A phenylalanine near the end of the chain of outer membrane protein W, from Gammaproteobacteria, sits among the largely hydrophobic strand residues that form this binding site. A 65-residue minibinder lays two helices against them.

Target sequence: MKKLTALVLAAATLAPAVSIAHEAGDFLFRAGTATVRPNVGGDDVKINGLGNLGTFGANNNTQLGLTFGYMITDNIGVELLAATPFEHKVGTGPTGNIATVKHLPPTLMAQYYFGSKEDKLRPYLGAGVNYTFFFDEKFNSTGKTAGLSDLDLSSSWGFAAQAGMDYMLTDNWMLNASVWWMNIETDVKFKAGGEQYKVDTRLDPFVFMFGAGYRF

Starting binder: DEELNKKVISLFISGALDFIATGEKIKEENPDGEMSDEDQLKLLSVFANGMRSIYFTVKEYEAQQ

Computed backbone of the complex, before any changes:
């Protein structure tokens, strides 16, 4: 928090010399595809009677992504990421997929936009905080047949970083593309054979967005 | 400028399709759904190349004006 606050304040003191197509006071709305590509790691899954199954893995998922932005100065903005719930299939190498989980990763960013208000092309970098919560965790028939039950994934707070680019088609409409990295770590809890297990799992996904936006 | 807009739209669509095609090829090679670090870097590179293409096209056009 202190580093993010200091970055925003330092950038604000530089902004008066620059004005952009994004300018101080603008609200920015973006919508498009958001693709979460997990980079799963962490502790091995070790279950009595089944042995060491290696780390968890998860597939990719694409949902509707929405962002709500505000320009504090012509170069400094904040952005909130929202999406429809992501759903991932989860498993290990030996088992294949054994579960599904859903999550929402709301993420708040502070951003620096390059260029000026006269430039149609506005690349940006950002840093911020991600909060991710999981829900609708359930084992599939393979997992249930293996004796697994009571799946729960803990919420996560972590650092986030992004790079993106807006291109103004008009004074208001724009194209947007961005890539995000989010530090997401969760404790995967479940029962097997009446015993409780906890596996520390790192997701740390890249999120890729392609869409359009509107500058109010 | 309408000509620049058309070119940028074309590059944007082309870049998005390259990203999708690369993702599908990786999925075919790893049908269990998990990507290696190398494959994730490849996707990031495809994404970045698409953005760089748009960036330089716009900057080159602006330099000619």
């Amino acid at each position: 928090m202190k580093k993010l606050t200091a970055l925003v304040l330092a950038a604000a003191t530089l902004a008066p010399a620059v004005s952009i197509a994004h300018e101080a006071g603008d609200f920015l709305f973006r919508a498009g595809t958001a693709t979460v590509r997990p980079n799963v790691g962490g502790d091995d899954v070790k279950i009595n009677g089944l042995g060491n199954l290696g780390t968890f893995g998860a597939n990719n998922n694409t949902q509707l992504g929405l962002t709500f932005g505000y320009m504090i100065t012509d170069n400094i903005g904040v952005e909130l990421l929202a999406a429809t719930p992501f759903e991932h299939k989860v498993g290990t190498g030996p088992t294949g997929n054994i579960a599904t989980v859903k999550h929402l990763p709301p993420t708040l960013m502070a951003q620096y936009y390059f260029g000026s208000k006269e430039d149609k092309l506005r690349p940006y970098l950002g840093a911020g905080v991600n909060y991710t919560f999981f829900f609708d965790e359930k084992f599939n028939s393979t997992g249930k047949t293996a004796g697994l039950s009571d799946l729960d994934l803990s919420s996560s707070w972590g650092f986030a970083a992004q790079a993106g680019m807006d291109y103004m088609l008009t004074d208001n409409w724009m194209l947007n593309a961005s890539v995000w990295w989010m530090n997401i770590e969760t404790d995967v809890k479940f029962k097997a054979g009446g015993e409780q297990y906890k596996v520390d799992t790192r997701l740390d996904p890249f999120v890729f967005m392609f869409g359009a936006g509107y500058r109010f | 400028d309408e000509e620049l807009n058309k070119k940028v739209i074309s590059l944007f669509i082309s870049g998005a399709l390259d990203f999708i095609a690369t993702g599908e090829k990786i999925k075919e090679e790893n049908p269990d759904g998990e990507m290696s670090d190398e494959d994730q870097l490849k996707l990031l590179s495809v994404f970045a190349n698409g953005m760089r293409s748009i960036y330089f096209t716009v900057k080159e056009y602006e330099a000619q004006q």

That phenylalanine is the target's F210, touched by the binder's F12, A16 and F47. All structures and binding changes here are computed predictions, not observations. Each step mutates the parent, the best binder so far, and is compared with it.

## Step 1: N5D and G50M

Do N5D and G50M weaken or strengthen the binder's association with the target?

Prediction: They strengthen it greatly, and the variant becomes the parent.

In helix 1, N5 hydrogen-bonds to the target's K120, Y167 and L169 backbone. D5 gives up the backbone bond, keeps Y167 and forms a salt bridge with the positive K120. In helix 2, G50 has no steady contact, whereas M50 reaches the target's F210. Either charge pairing or added packing could explain the gain.

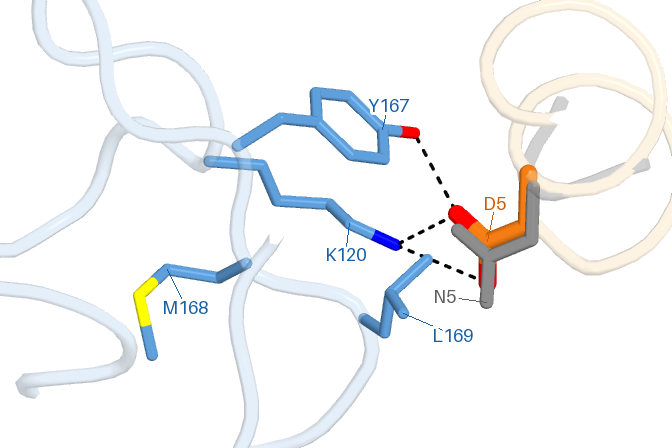
N5D near the target's K120, Y167 and L169, with the old side chain gray, the new one orange and target residues blue. The close-ups each come from a single predicted structure, whose polar contacts are dashed; the text counts only contacts that most of the models share.

## Step 2: M35W, F47L and M51G

True or false: M35W, F47L and M51G would cost the binder some binding.

Prediction: True, much is lost, and the parent stays.

The loop residue M35 rests on the target's R37. In helix 2, F47 covers the target's A177, S178, V179, F208 and F210, while M51 meets G164 and M165. The variant cannot be placed reliably. Shrinking two central side chains may hollow out the interface, though the bulky tryptophan could also interfere.

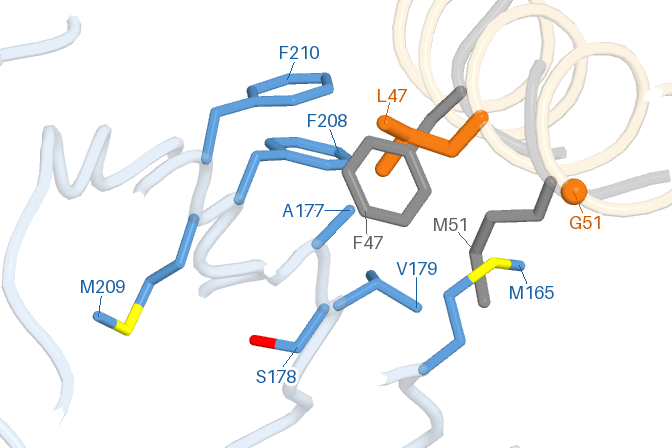
F47L and M51G beside the target's M165, V179, F208 and F210.

## Step 3: D5Y and F19I

Does the variant with D5Y and F19I hold the target more tightly?

Prediction: Seemingly not; its grip loosens sharply, so it is dropped.

Tyrosine lacks the charge that pairs D5 with the target's K120. Isoleucine lacks the flat ring that F19, in helix 1, lays against the target's F208 and F210. Either loss might matter, and no dependable arrangement emerges to tell them apart.

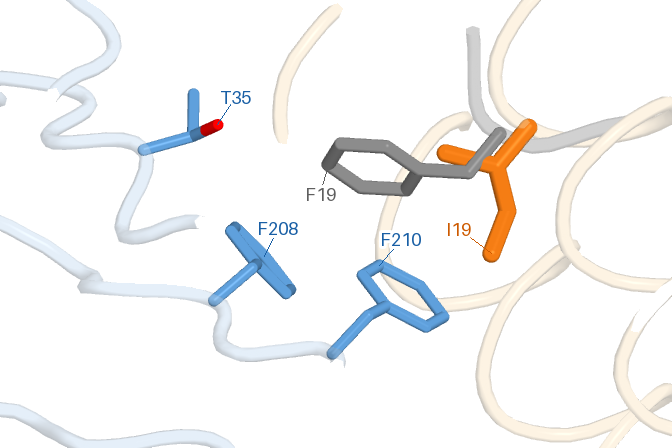
F19I, overlaid on the parent's pose, near the target's T35, F208 and F210.

## Step 4: V8I, L44Q and Y55F

Which direction does binding move with V8I, L44Q and Y55F?

Prediction: Upward, and all three are carried forward.

The partners stay the same: binder position 8 touches the target's Y167, 44 touches F208, and 55 touches L121 and P123. The binder's Q40 loses a hydrogen bond to the target's N39. A larger I8 and a hydroxyl-free F55 may suit their nonpolar neighbours, but the contacts do not single out a cause.

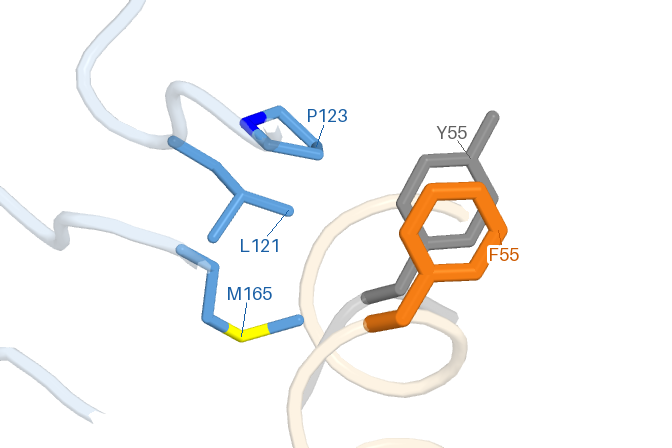
Y55F beside the target's L121, P123 and M165.

## Step 5: F19L and G33V

Do F19L and G33V favour or disfavour binding?

Prediction: They strongly disfavour it, and neither is kept.

The parent's F19 lies against the target's T35, F208 and F210, while G33, in the loop, makes no lasting contact. The variant's position is uncertain. Leucine may cover less surface than the ring, and valine may restrict a loop that relies on glycine's flexibility.

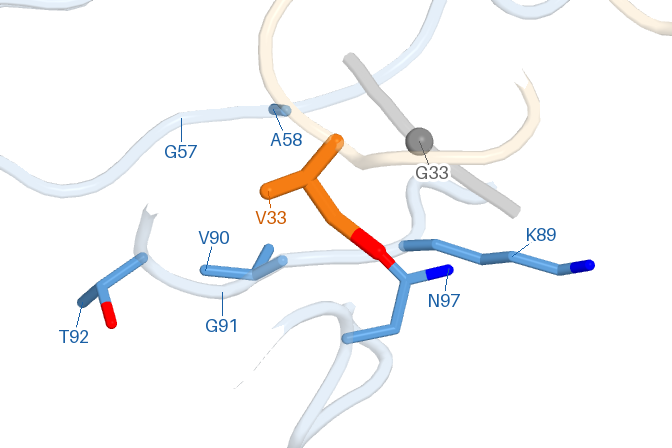
G33V near the target's G57, A58, K89 and N97.

## Step 6: D1E, E34D and Q44L

Would you expect D1E, E34D and Q44L to help the binder engage the target?

Prediction: No, they should hinder engagement, so the parent stands.

At the binder's tip, D1 forms a salt bridge with the target's K120, which E1 merely touches. In the loop, E34 rests on the target's G57, while the shorter D34 only grazes G57 and A58. L44 still meets the target's F208, and the binder's Q40 regains its bond to N39. The lost salt bridge may contribute, but no mutation is isolated.

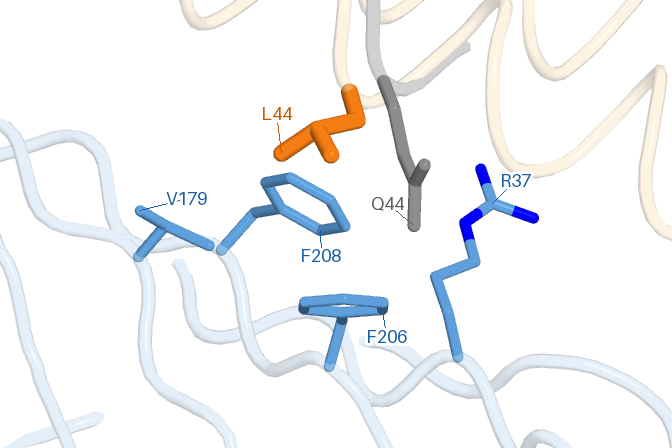
Q44L near the target's R37, V179, F206 and F208.

## Step 7: E60K

Does E60K weaken or strengthen the association?

Prediction: It does neither to any clear extent, and E60 stays.

Neither side chain at this helix 2 position contacts the target steadily, which probably explains why reversing the charge matters so little. The binder's Q44 picks up the target's F206 without evident benefit.

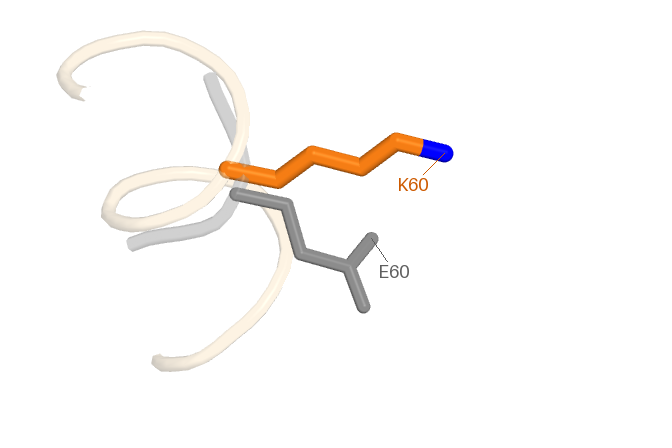
E60K, with no target residue close enough to be drawn.

## Step 8: Q44L

True or false: Q44L alone would cost the binder some binding.

Prediction: True, and the loss is large, so glutamine remains.

Both side chains lie against the target's F208, so the contacts do not explain the difference. Leucine looks a natural partner for an aromatic ring, yet this position seems to prefer glutamine's polar tip or slimmer shape.

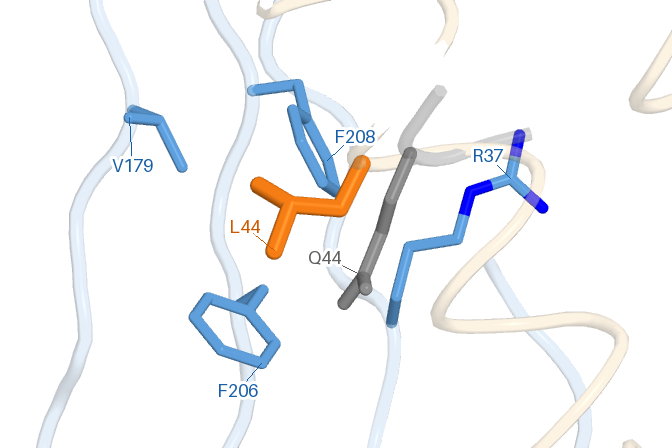
Q44L beside the target's F208, with R37, V179 and F206 nearby.

## Step 9: D5Q, F12N and F19I

Does the variant with D5Q, F12N and F19I hold on more tightly?

Prediction: Seemingly not; its grip is far looser, and it is discarded.

All three positions lie in helix 1. Glutamine removes the charge facing the target's K120, asparagine replaces the ring resting on L175, N176 and F210, and isoleucine replaces the ring on T35, F208 and F210. No reliable complex results, plausibly because the helix loses anchors along its length.

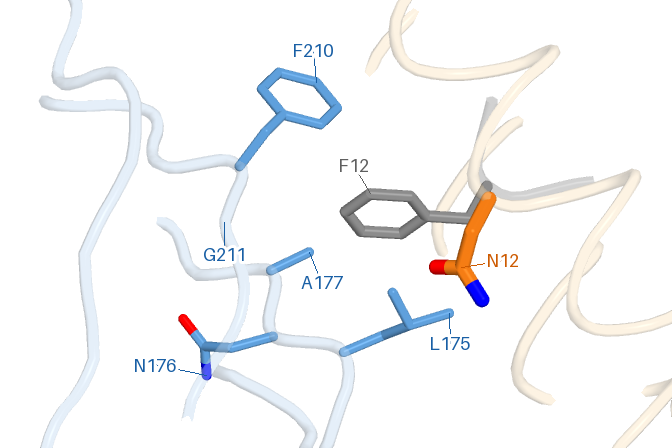
F12N, overlaid on the parent's pose, near the target's L175, N176 and F210.

## Step 10: G23L

Which direction does binding move with G23L?

Prediction: Steeply upward, making this the new parent.

G23, in helix 1, has no side chain and no steady contact. L23 reaches the target's T35 and N60, probably filling vacant space, and leucine also favours a helix more than glycine does. Elsewhere, the binder's D5 settles against the target's Y167, and Q44 against F206.

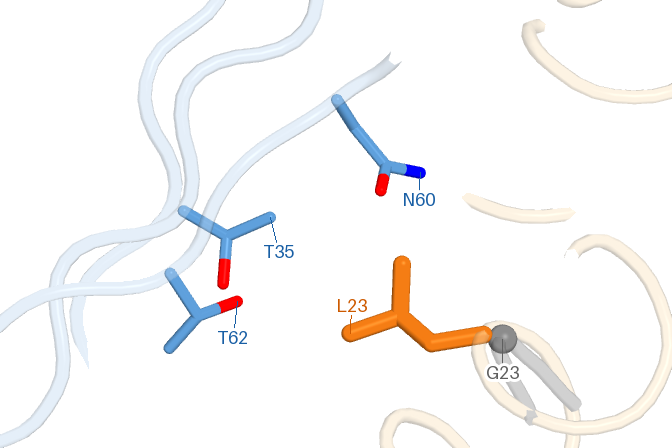
G23L beside the target's T35, N60 and T62.

## Step 11: F55W

Does F55W favour or disfavour binding?

Prediction: It does neither appreciably, so F55 is retained.

In this parent, F55 touches the target's P123, and tryptophan adds L121. The binder's Q40 gains the target's F206, but M35 loses N60, Q44 loses F206 and M51 loses A177. The larger ring seems to fit, with gains and losses roughly cancelling.

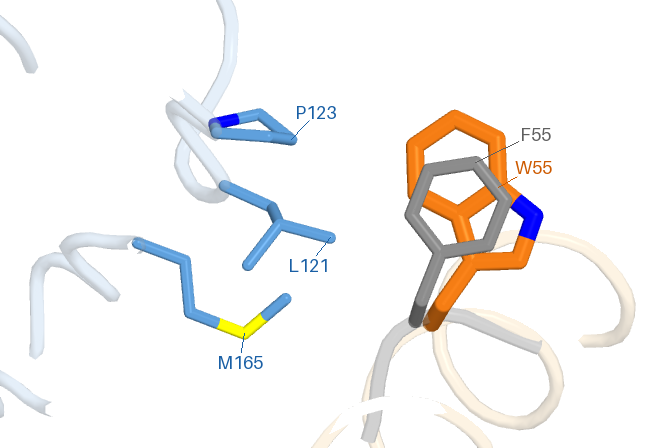
F55W beside the target's L121, P123 and M165.

## Step 12: Q44I

Would you expect Q44I to help the binder engage the target?

Prediction: No, it should hinder engagement severely, and it is not adopted.

I44 keeps the target's F206 and F208, and the binder's Q40 gains F206. However, helix 1 loses packing, from L4 and D5 to the target's Y167 and from L23 to T35. As with leucine, a branched hydrocarbon seems to suit this position poorly, here perhaps by shifting the binder.

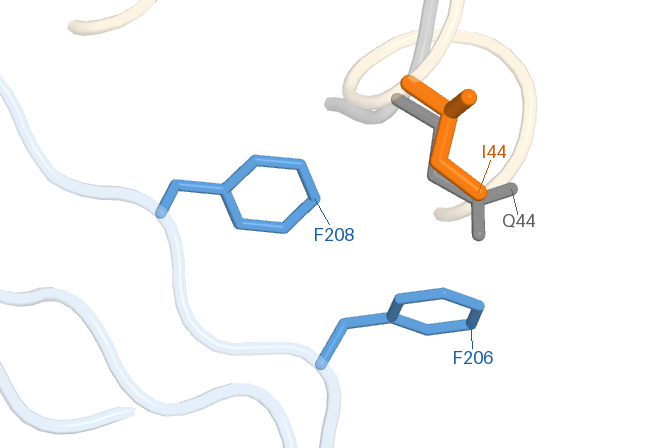
Q44I against the target's F206 and F208.

## Step 13: L23P and Q40L

Do L23P and Q40L weaken or strengthen the association?

Prediction: They weaken it greatly, leaving the parent in place.

P23 gives up leucine's contacts with the target's T35 and N60, and proline tends to disrupt helices. In helix 2, L40 keeps glutamine's contact with the target's R37 and adds F206 and F208. The binder's D5 also loses packing on Y167, and M35 on N60. Proline is the likelier cause, though it is not isolated.

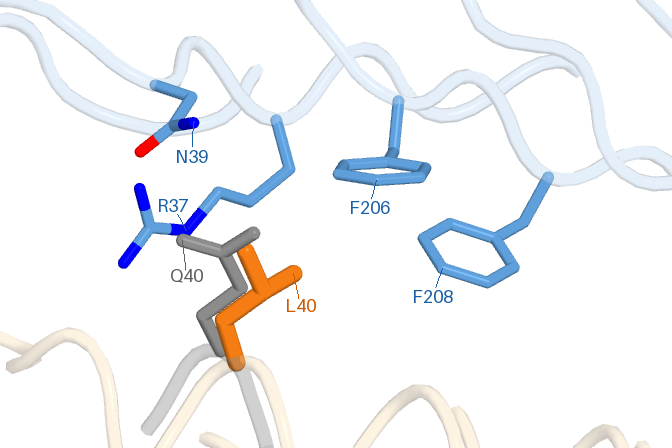
Q40L near the target's R37, N39, F206 and F208.

## Step 14: F19N

True or false: F19N would cost the binder some binding.

Prediction: True, a great deal is lost, so F19 stays.

Replacing only the ring that spans the target's T35, F208 and F210 leaves the binder without a credible placement. Small, polar asparagine probably cannot cover this patch. The earlier isoleucine and leucine variants also fit a need for the ring, although they carry other mutations.

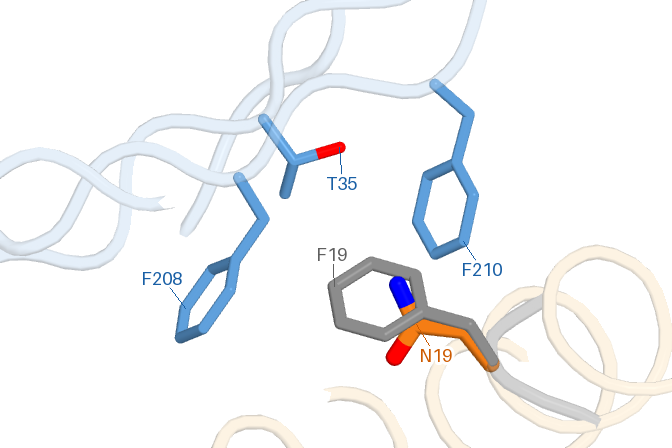
F19N, overlaid on the parent's pose, near the target's T35, F208 and F210.

## Step 15: Q44L and F55Y

Does the variant with Q44L and F55Y hold on more tightly?

Prediction: Seemingly not; its grip slackens markedly, and it is set aside.

L44 keeps the target's F206 and F208, while Y55 trades P123 for L121. The binder's Q40 gains F206, but D5 loses packing on Y167 and M51 on A177. Given step 8, leucine could account for the decline, leaving tyrosine's share unclear.

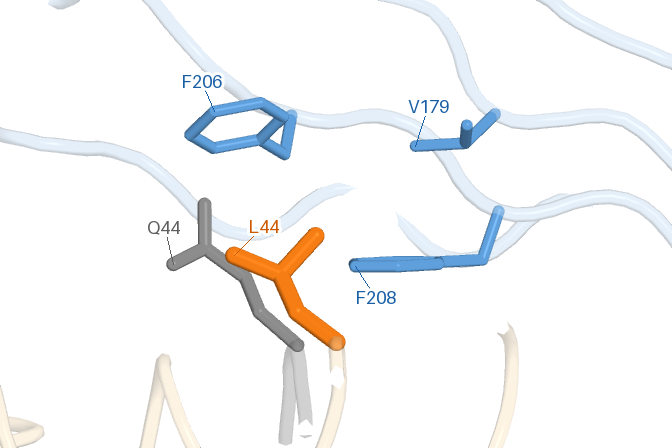
Q44L near the target's V179, F206 and F208.

## Step 16: F12H and Q40R

Which direction does binding move with F12H and Q40R?

Prediction: Far downward, so the parent continues.

F12 covers the target's L175, N176, F210 and G211, and histidine offers a smaller, more polar ring. Arginine replaces a neutral residue beside the target's R37, where it may be repelled. The variant's pose is too uncertain to separate these explanations.

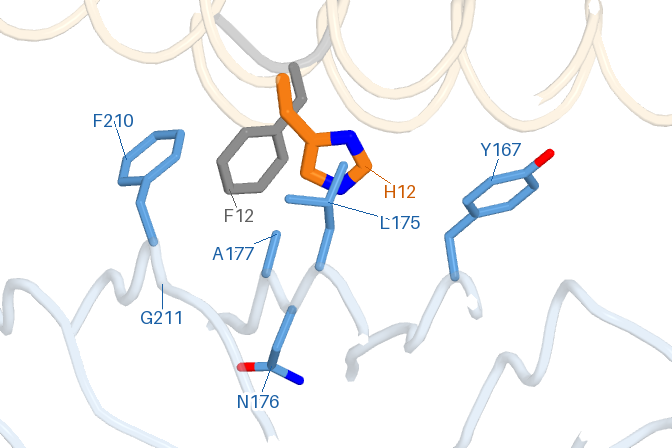
F12H, overlaid on the parent's pose, near the target's L175, N176, F210 and G211.

## Step 17: L43I, M50V and F55H

Do L43I, M50V and F55H favour or disfavour binding?

Prediction: They disfavour it, and none is carried forward.

L43 only brushes the target's R37 and N60, whereas I43 sits against R37 and F208. V50 still meets the target's F210, and H55 moves from P123 to L121. The binder's M35 loses N60, and M51 loses A177. Shorter valine and polar histidine may cover these nonpolar surfaces less well.

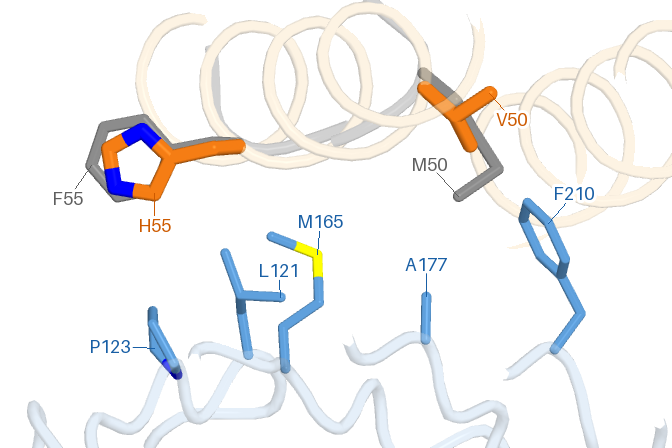
F55H and M50V near the target's L121, P123, M165 and F210.

## Step 18: L43V and M51E

Would you expect L43V and M51E to help the binder engage the target?

Prediction: No, they should hinder it badly, and both are dropped.

V43 contacts the target's R37 and F208. M51 spans the target's G164, M165 and A177, but E51 keeps only M165. The binder also loses packing from D5 to Y167, L23 to T35 and M35 to N60. Placing a charge on this nonpolar patch is probably costly, though valine may contribute.

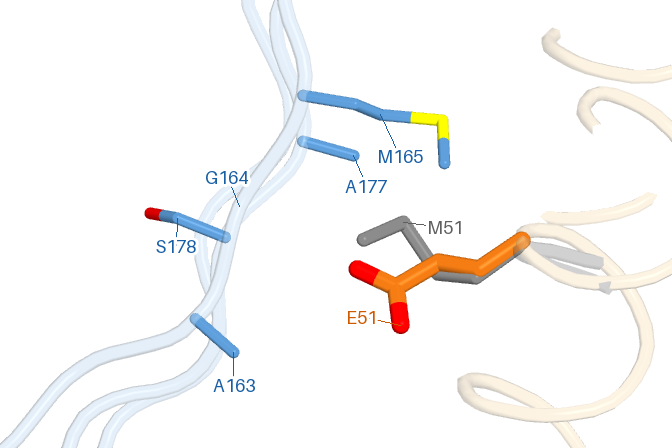
M51E near the target's G164, M165 and A177.

## What the target wants

The best design comes from step 10 and carries N5D, V8I, G23L, L44Q, G50M and Y55F. Its modelled interface is confident, and its predicted binding is far better than that of the start.

Final binder: DEELDKKIISLFISGALDFIATLEKIKEENPDGEMSDEDQLKLQSVFANMMRSIFFTVKEYEAQQ

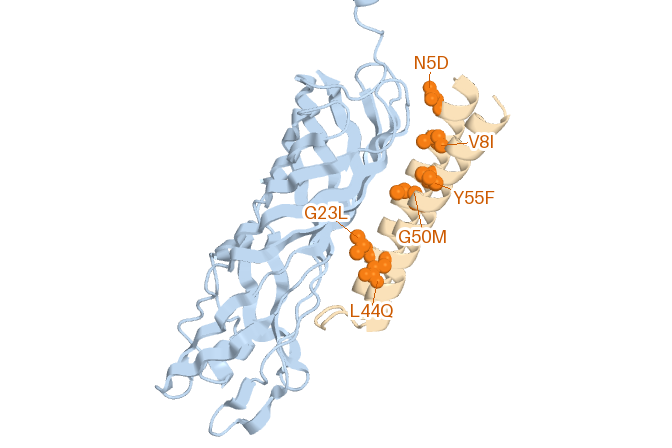
The final complex, with the target pale blue, the binder pale orange and side chains that differ from the start as orange spheres.

The predictions favour a hydrophobic face centred on the target's F208 and F210, with phenylalanines at binder positions 12, 19 and 47. Position 19 has the most direct support, since the others change only in combination. Around these rings, the best design places methionines at 50 and 51, facing the target's F210 and M165, and a large aromatic side chain at 55, by P123.

Toward the edges, the predictions favour leucine at binder position 23 against the target's T35 and N60, glutamine at 44 against F206 and F208, and, less certainly, aspartates at 1 and 5 paired with K120. They argue against leucine or isoleucine at 44 and, mostly from combined mutations, against proline at 23 and smaller, polar or charged replacements in the hydrophobic centre.